How does an antibody grip a helical surface crowded with carboxylates? Each acidic group gives up water when it is covered and needs something in return, and scattered among them are histidines, a tryptophan and an arginine with demands of their own. That is the problem this site on a bacterial acylphosphatase poses.

Here is the target: MTVERKRAQIRIAGKVQGVFFRASAREQARARNLGGWVRNNPDGTVEAVLEGPADDVEEVVEWAHHGPKAAQVDDIDVQWMDPKGDVQTFEVRR

And here is the starting antibody Fv: VH: EVKLEESGAELVRPGASVTLSCAASGYTLTKRAIHWVKQPPVGGLEWIGTLSAGAGLTAYNQNFKGRATLTADKSSSTAYMELRSLTSEDSAVYYCTRNAFLEHDGISYLVIDYWGQGTSVTVSS VL: DIQMTQSPSSLSASLGGKVTITCQSSQDIKNKLGWYQHKPGKGPRLLIHYASTLLPDIPSRFSGSGSGRDYSFSISNLEPEDTATYYCLQLRSRPATFGAGTKLELK

Structure prediction before any mutation:
Amino acid sequence: MTVERKRAQIRIAGKVQGVFFRASAREQARARNLGGWVRNNPDGTVEAVLEGPADDVEEVVEWAHHGPKAAQVDDIDVQWMDPKGDVQTFEVRR
Amino acid sequence: EVKLEESGAELVRPGASVTLSCAASGYTLTKRAIHWVKQPPVGGLEWIGTLSAGAGLTAYNQNFKGRATLTADKSSSTAYMELRSLTSEDSAVYYCTRNAFLEHDGISYLVIDYWGQGTSVTVSS
Amino acid sequence: DIQMTQSPSSLSASLGGKVTITCQSSQDIKNKLGWYQHKPGKGPRLLIHYASTLLPDIPSRFSGSGSGRDYSFSISNLEPEDTATYYCLQLRSRPATFGAGTKLELK
Repeated sequence: MTVERKRAQIRIAGKVQGVFFRASAREQARARNLGGWVRNNPDGTVEAVLEGPADDVEEVVEWAHHGPKAAQVDDIDVQWMDPKGDVQTFEVRR
Repeated sequence: EVKLEESGAELVRPGASVTLSCAASGYTLTKRAIHWVKQPPVGGLEWIGTLSAGAGLTAYNQNFKGRATLTADKSSSTAYMELRSLTSEDSAVYYCTRNAFLEHDGISYLVIDYWGQGTSVTVSS
Repeated sequence: DIQMTQSPSSLSASLGGKVTITCQSSQDIKNKLGWYQHKPGKGPRLLIHYASTLLPDIPSRFSGSGSGRDYSFSISNLEPEDTATYYCLQLRSRPATFGAGTKLELK
């Protein structure tokens, strides 16, 4: 049985920096063995890439609409892509 | 207070289409996926499809063979299911439901936490 | 699709007793399973999530256990209000799928 894989690139706007968003996203992604990364952008948004089994990627993308308890997510831009295979672990960047 | 209010009972003829609505309040509709579930008079619950408007995803049960279409209107906070080419086998109660996240050992997991009251659809000649 | 096999289809039990309902999935669902109580005229009510974790307002006489493909749900010290149909639901993979249900009646 072949497991469908997906890649998502997301950009999260709102009160999302300084609220443990990156650490929480890493925790959610690593619990599901997803590859990718998360970072704070200079414009105040949080950006992430997630790659792995489709159901697991989709669950973390859905979680990102809430974020950690302290976050206030106003908007999220989700871009679905084919898997690239260039991320093996999930890391916080810069 | 979260509410999912479904549209009223429908009596329709075989071959017709019906559109059921699910008005959400107490949360932002696009932040949570909506599922539609069929409860036939005999038998158990059957999942029809999921709309994750915020993620841009829609998924359907193959048993409905492309006869179901899920949409949402952000401005009215209302989700819709259109069910086409109705037969007597489509006579059922239809629920809308939503996803939430609940924690177990520090990790958030999906649940379906709220259900509408159900809409009865009767397909009769 | 992930098939959920729930048994038994019906139960009759005495007040104060204990019942156990099982669900088996066609593949590993990694504890992504909920147990629901369904009474006529209402939407189902979530009792247990992640196979074993009770929601805050659910009495401790309800319990869930299991892992992998094999899951159990028990009600101890049965009360009249427990008369209902009970379902398991997996949320590991789309489409979400339900067990066929267990109708519980108290004598």

Every structure and every verdict on binding here comes from computation, not experiment. Residues are numbered sequentially along each chain, not by an antibody scheme.

At the start, the VH CDR-H3 loop bridges two helices of the target, one carrying Glu27 to Arg32 and the other Asp55 to His66. VL meets the acidic beginning of that second helix. Each variant is built on the current lead, which for now is the starting design.

We begin with VH Lys31Arg, in CDR-H1, and the predicted outcome against the starting design is a wash. Lysine rests against target His65 and hydrogen-bonds to the backbone of target Val73. Arginine does both and also leans on Val73, apparently to little benefit. We keep lysine.

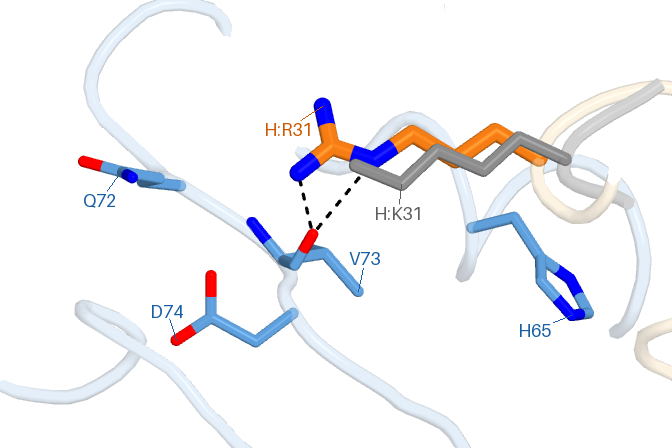
VH Lys31Arg near target His65 and Val73, with the old side chain gray, the new one orange and target residues blue. Dashes in these pictures mark polar contacts in a single prediction; the description keeps to bonds found in a majority of the models.

Versus the current lead, the VH Ile107Glu variant is predicted to be a far weaker binder. This CDR-H3 isoleucine lies against target Glu27 and Ala31. With glutamate, no reliable bound arrangement emerges, so we have no new contacts to inspect. Plausibly, we have removed a nonpolar contact and brought a carboxylate up against another.

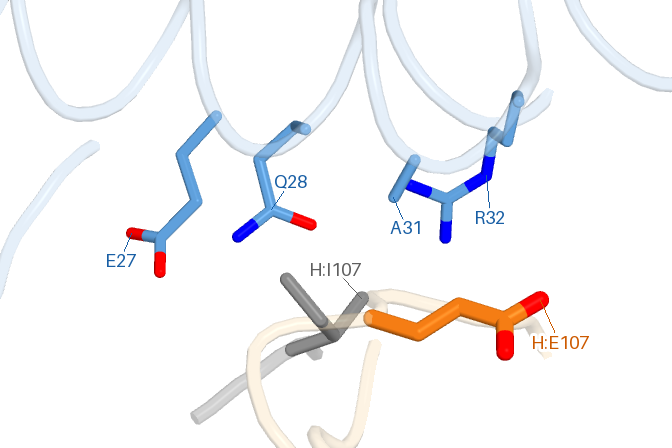
VH Ile107Glu, overlaid on the earlier design's pose, with target Glu27, Gln28, Ala31 and Arg32.

Next door, the computed effect of VH Ser108Val on binding is detrimental. Serine uses its backbone to hydrogen-bond to target Gln28 and Arg32. Valine preserves those bonds and adds packing against target Gln28 and Trp63, but VH Leu57 loses target Trp80, and VH Phe101 loses target Glu59. Perhaps the branched side chain nudges the antibody out of its fit.

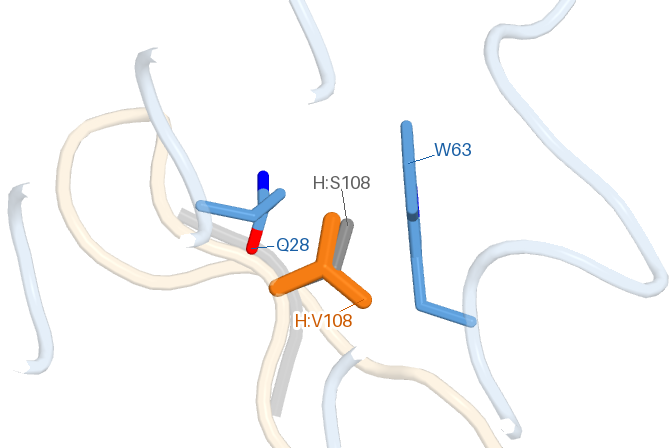
VH Ser108Val beside target Gln28 and Trp63.

For VH Phe101Leu, also in CDR-H3, the modelled outcome relative to the current lead is a loss. The phenyl ring nestles among target Glu59, Glu62, Trp63 and His66. Leucine instead touches target Val61, with the antibody docked differently. Hydrophobicity alone seems insufficient to hold the original arrangement.

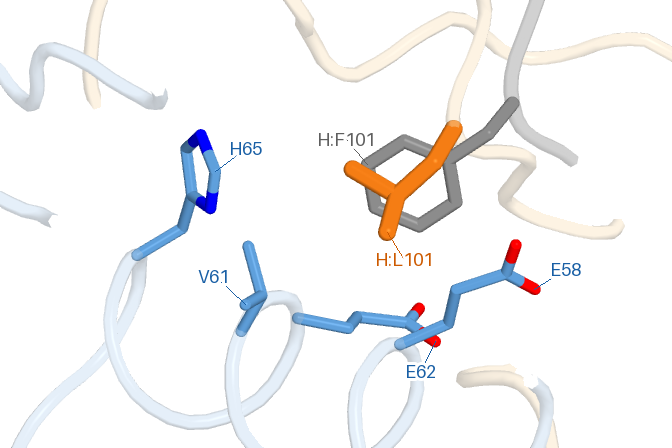
VH Phe101Leu, with the old binder overlaid on the new pose, near target Glu58, Val61, Glu62 and His65.

Over in CDR-L3, the VL Arg94Leu variant is expected to bind much more weakly than the current lead. Arginine forms a salt bridge with target Glu58, despite sitting near the positive target Lys6. Leucine cannot make that bridge, and the complex no longer has a convincing pose. The attraction probably matters much more than the repulsion.

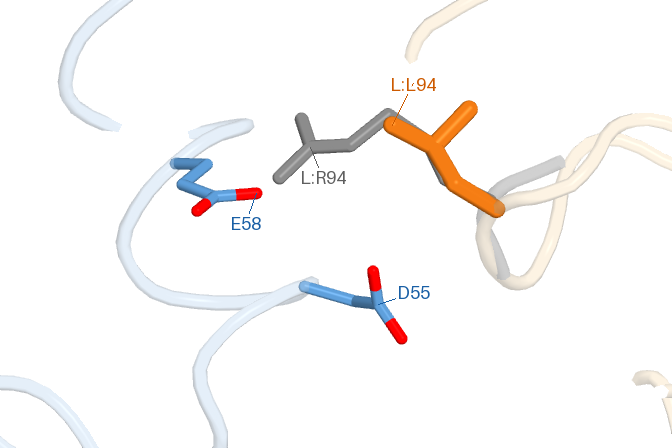
VL Arg94Leu, superimposed on the earlier design's pose, with target Asp55 and Glu58.

Back in CDR-H1, the predicted effect of VH Arg32Glu is strongly favorable. Arginine both packs against target His66 and hydrogen-bonds to it. Glutamate keeps just the hydrogen bond, while VH Lys31 and Leu57 lose their packing on target His65 and Trp80, respectively. These contacts do not explain the gain, though histidine, which can carry a positive charge, may prefer an acidic neighbor. This variant becomes the current lead.

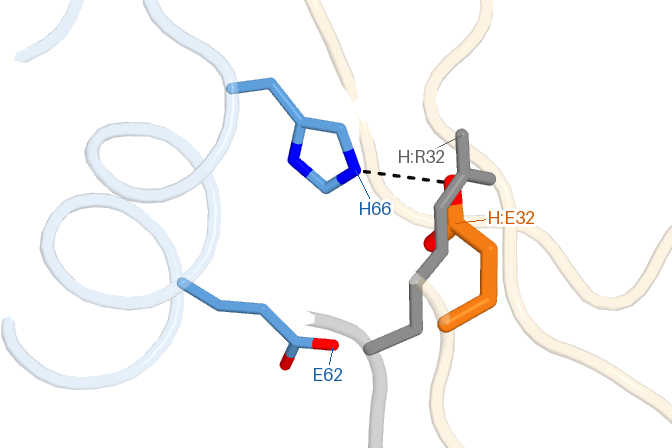
VH Arg32Glu with target Glu62 and His66.

Measured against that new lead in the model, VH Phe101Tyr is a large loss. Tyrosine still contacts target Glu62, Trp63 and His66, and even hydrogen-bonds to the Glu62 backbone, but it gives up the packing on target Glu59. The hollow may lack comfortable room for a hydroxyl.

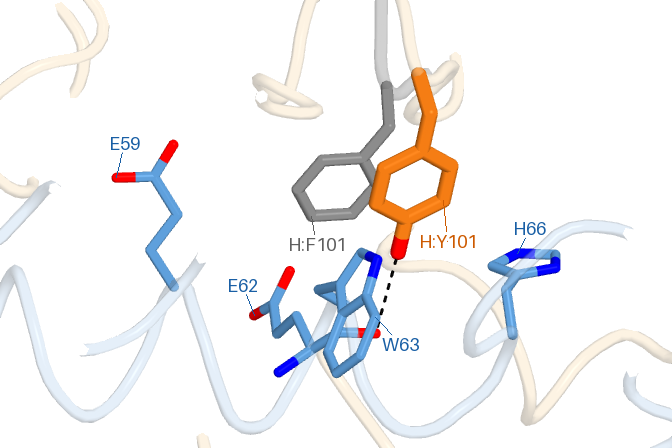
VH Phe101Tyr among target Glu59, Glu62, Trp63 and His66.

The VH Phe101Arg variant is likewise predicted to bind far more weakly than the current lead. Arginine leaves the ring's position, keeping contact with target His66 and bonding to the backbones of target His65 and Val73. The antibody shifts, breaking the VH Glu32 bond to His66, the VH Ile107 contact with target Glu27, and the VH Leu110 backbone bond to target Glu59. Acidic surroundings apparently do not make a cation a substitute for this ring.

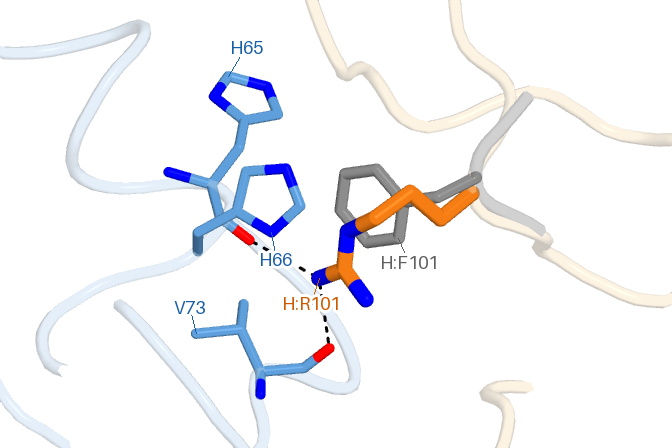
VH Phe101Arg, with the old binder overlaid on the new pose, near target His65, His66 and Val73.

The computed effect of VH Tyr109Asn, in CDR-H3, is sharply detrimental. Tyrosine lies against target Arg32, and aromatic faces are good partners for arginine. Asparagine only grazes target Arg32 and Glu59. VH Leu110 gains contact with target Glu62, but VL Lys32 loses its salt bridge to target Asp56, so the ring may also support neighboring interactions.

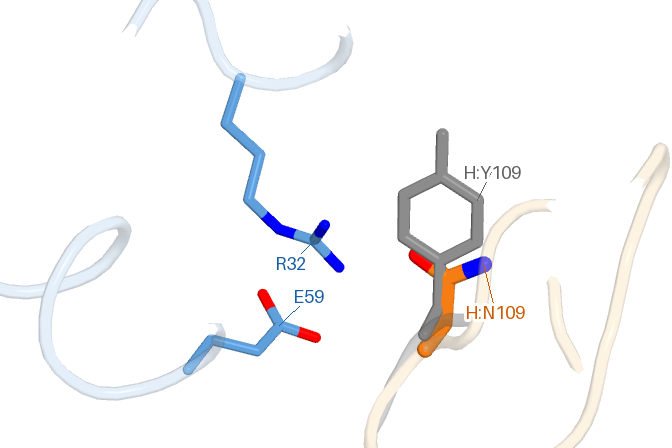
VH Tyr109Asn with target Arg32 and Glu59.

Now take VH Gly54Arg, in CDR-H2, where the predicted outcome against the current lead is a gain. Glycine has no consistent contact with the target. Arginine reaches across to form a salt bridge with target Glu62, and it both hydrogen-bonds to and lies along target His65. It seems to put an unused position to work, and we carry it forward with VH Glu32.

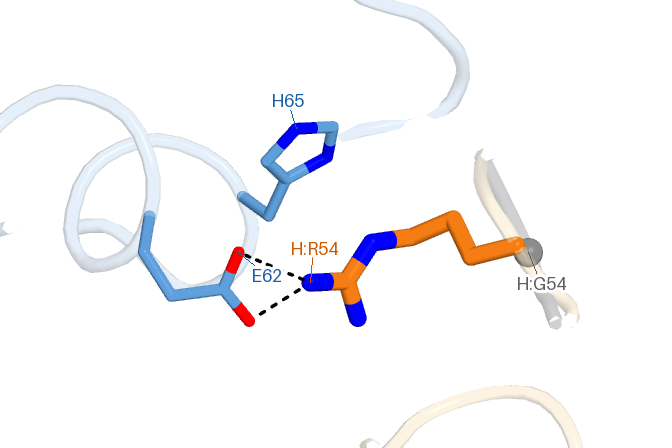
VH Gly54Arg with target Glu62 and His65.

Versus this lead, the VH Glu32Lys variant is expected to be a much weaker binder. Glutamate touches and hydrogen-bonds to target His66, although it sits near the like charge of target Glu62. Lysine makes no lasting contact. VH Arg54 also loses its bridge to Glu62 and switches its hydrogen bond to the target His65 backbone. Both cations have now fared worse than glutamate here, suggesting a real preference in charge.

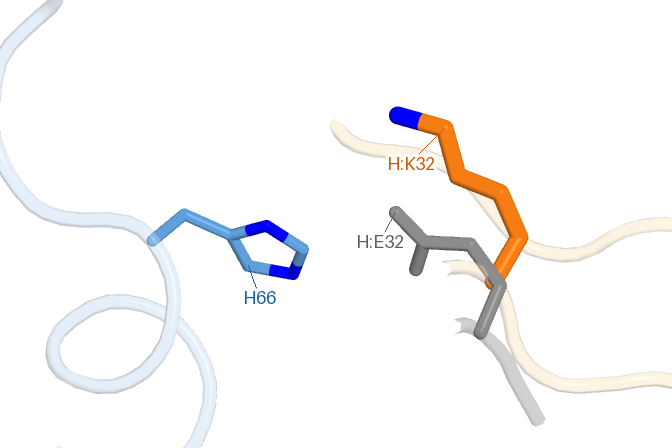
VH Glu32Lys beside target His66.

The modelled effect of VH Tyr109Asp is heavily detrimental. The ring's contact with target Arg32 disappears, and aspartate ends up near the like charge of target Glu59. VH Arg54 loses its salt bridge and hydrogen bond, and VH Ile107 slips off target Glu27. Since neutral asparagine also fares badly, the missing ring is probably the common cause.

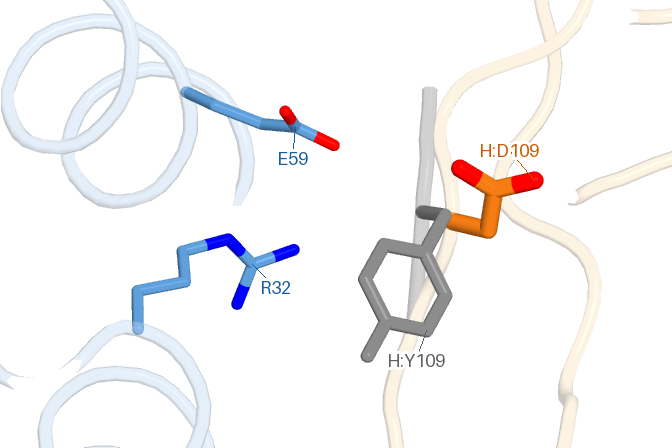
VH Tyr109Asp with target Arg32 and Glu59.

We return to VH Phe101Tyr, now with VH Arg54 present, and the predicted outcome against the current lead is a large loss. Where phenylalanine fits among target Glu59, Glu62, Trp63 and His66, tyrosine this time merely brushes Glu62 and His66. The hydroxyl appears unwelcome in both backgrounds.

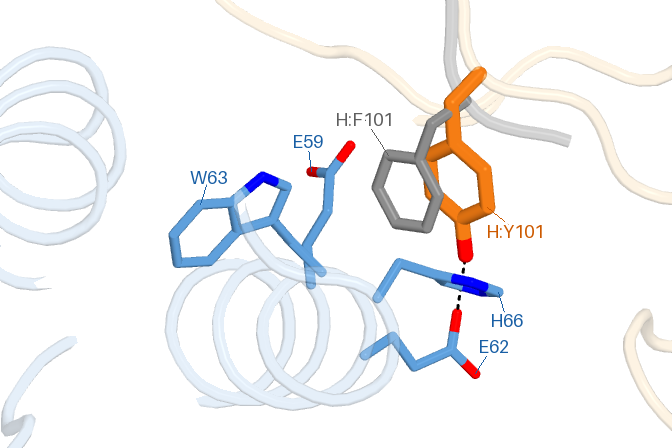
VH Phe101Tyr in the Arg54 background, with target Glu59, Glu62, Trp63 and His66.

Versus the current lead, the VH Ser108Asp variant is predicted to be about an equally good binder. The backbone bonds to target Gln28 and Arg32 survive, and aspartate adds hydrogen bonds to target Gln28 and Trp63, along with packing on Trp63. Meanwhile VH Arg54 loses its salt bridge and hydrogen bond, so the changes may cancel. Serine stays.

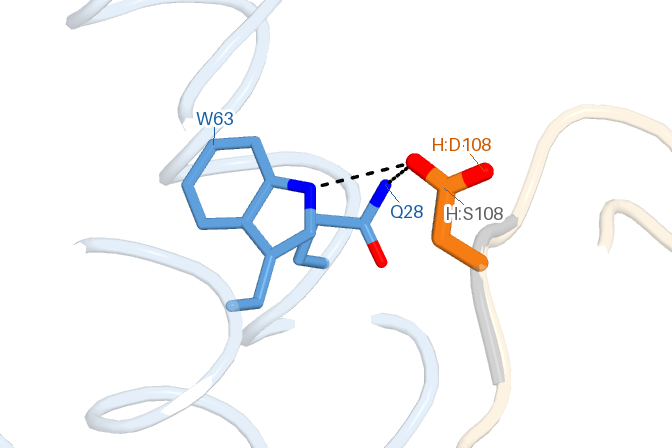
VH Ser108Asp beside target Gln28 and Trp63.

The computed effect of VH Ile107Ser is detrimental. Isoleucine covers target Glu27 and Ala31, whereas serine only skims them and target Gln28. Elsewhere, VH Glu32 is no longer close to target Glu62, and VH Arg54 loses its bond to target His65. Taken with the glutamate variant, this suggests that the position needs nonpolar bulk.

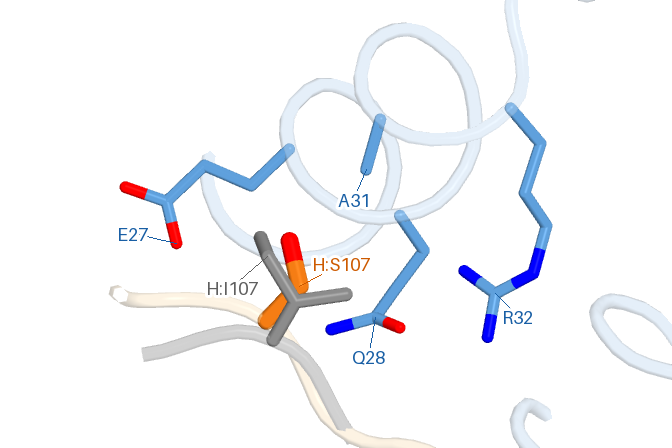
VH Ile107Ser with target Glu27, Gln28, Ala31 and Arg32.

For VH Ala33Arg, in CDR-H1, the predicted outcome against the current lead is a gain. Alanine has no dependable contact in this lead, while arginine lies against target Glu62 and takes over the salt bridge from VH Arg54, whose hydrogen bond moves to the target His65 backbone. VH Ser52 now bonds to Glu62, the VH Lys31 backbone bonds to target His66, and VH Glu32 is no longer near Glu62. The benefit probably comes from this whole rearranged network. We adopt it as the current lead.

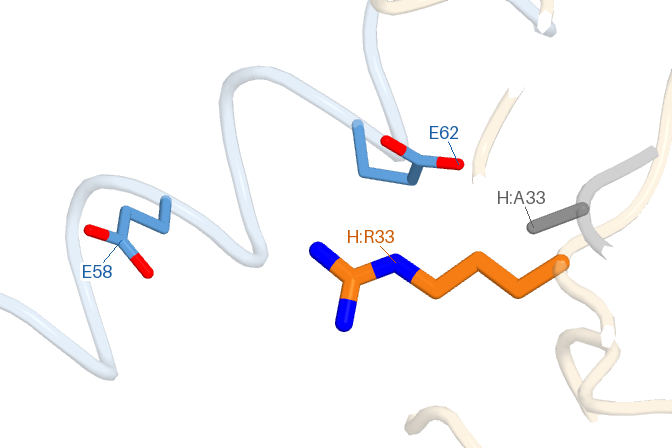
VH Ala33Arg with target Glu58 and Glu62.

Against that lead, the VL Ser93Tyr variant is expected to be the weaker binder. This CDR-L3 serine hydrogen-bonds to target Asp55. Tyrosine makes only glancing contact with target Met1 and Asp55, and the VH Lys31 backbone bond to target His66 goes too. The ring probably holds its hydroxyl too far out to replace serine's.

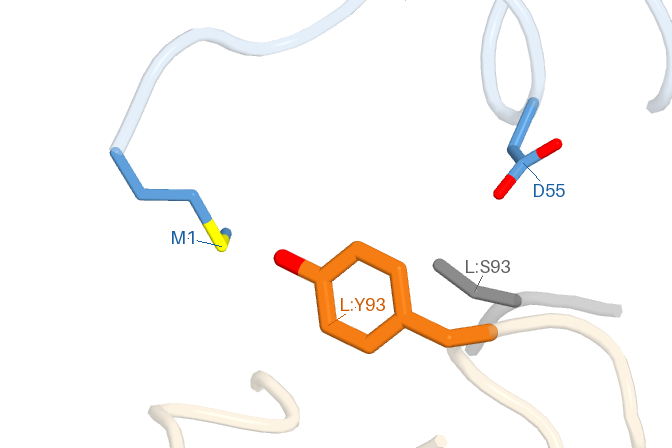
VL Ser93Tyr with target Met1 and Asp55.

So the best design overall carries VH Arg32Glu, Gly54Arg and Ala33Arg, with VL unchanged. It is predicted to bind far better than the starting design, and its interface is modelled with confidence.

Here is its sequence: VH: EVKLEESGAELVRPGASVTLSCAASGYTLTKERIHWVKQPPVGGLEWIGTLSARAGLTAYNQNFKGRATLTADKSSSTAYMELRSLTSEDSAVYYCTRNAFLEHDGISYLVIDYWGQGTSVTVSS VL: DIQMTQSPSSLSASLGGKVTITCQSSQDIKNKLGWYQHKPGKGPRLLIHYASTLLPDIPSRFSGSGSGRDYSFSISNLEPEDTATYYCLQLRSRPATFGAGTKLELK

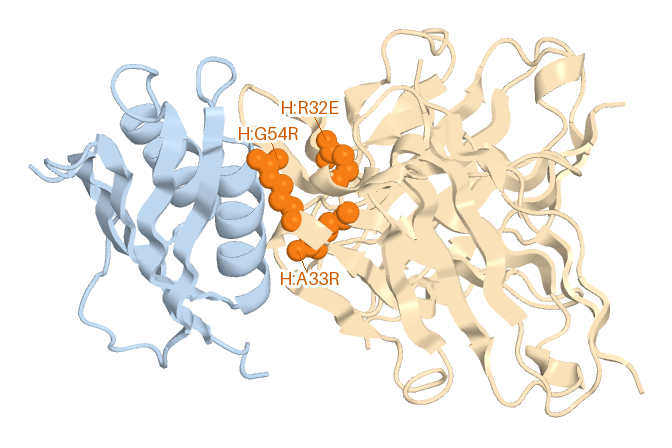
The whole final complex, with the target pale blue, the binder pale orange and side chains that differ from the start as orange spheres.

What does this target want, then? The predictions favor well-placed cations along its acidic helix: VH Arg33 at target Glu62, supported by VH Ser52, and VL Arg94 at target Glu58. VL Arg92 and Lys32 pair with target Asp56 and Glu59, though neither is varied here. They also favor VH Arg54 along target His65, a small hydrogen-bond donor at VL position 93, and glutamate at VH position 32, even though it keeps no clear contact in the final model.

In CDR-H3, they favor phenylalanine at 101 beside target Trp63 and His66, nonpolar bulk at 107 over target Ala31, serine or aspartate at 108, and an aromatic ring at 109 against target Arg32. They warn against cations at VH positions 32 and 101, acids at VH 107 and 109, and even one added hydroxyl on VH Phe101. Above all, they caution against judging a mutation by its new contacts alone, without checking what it disturbs elsewhere.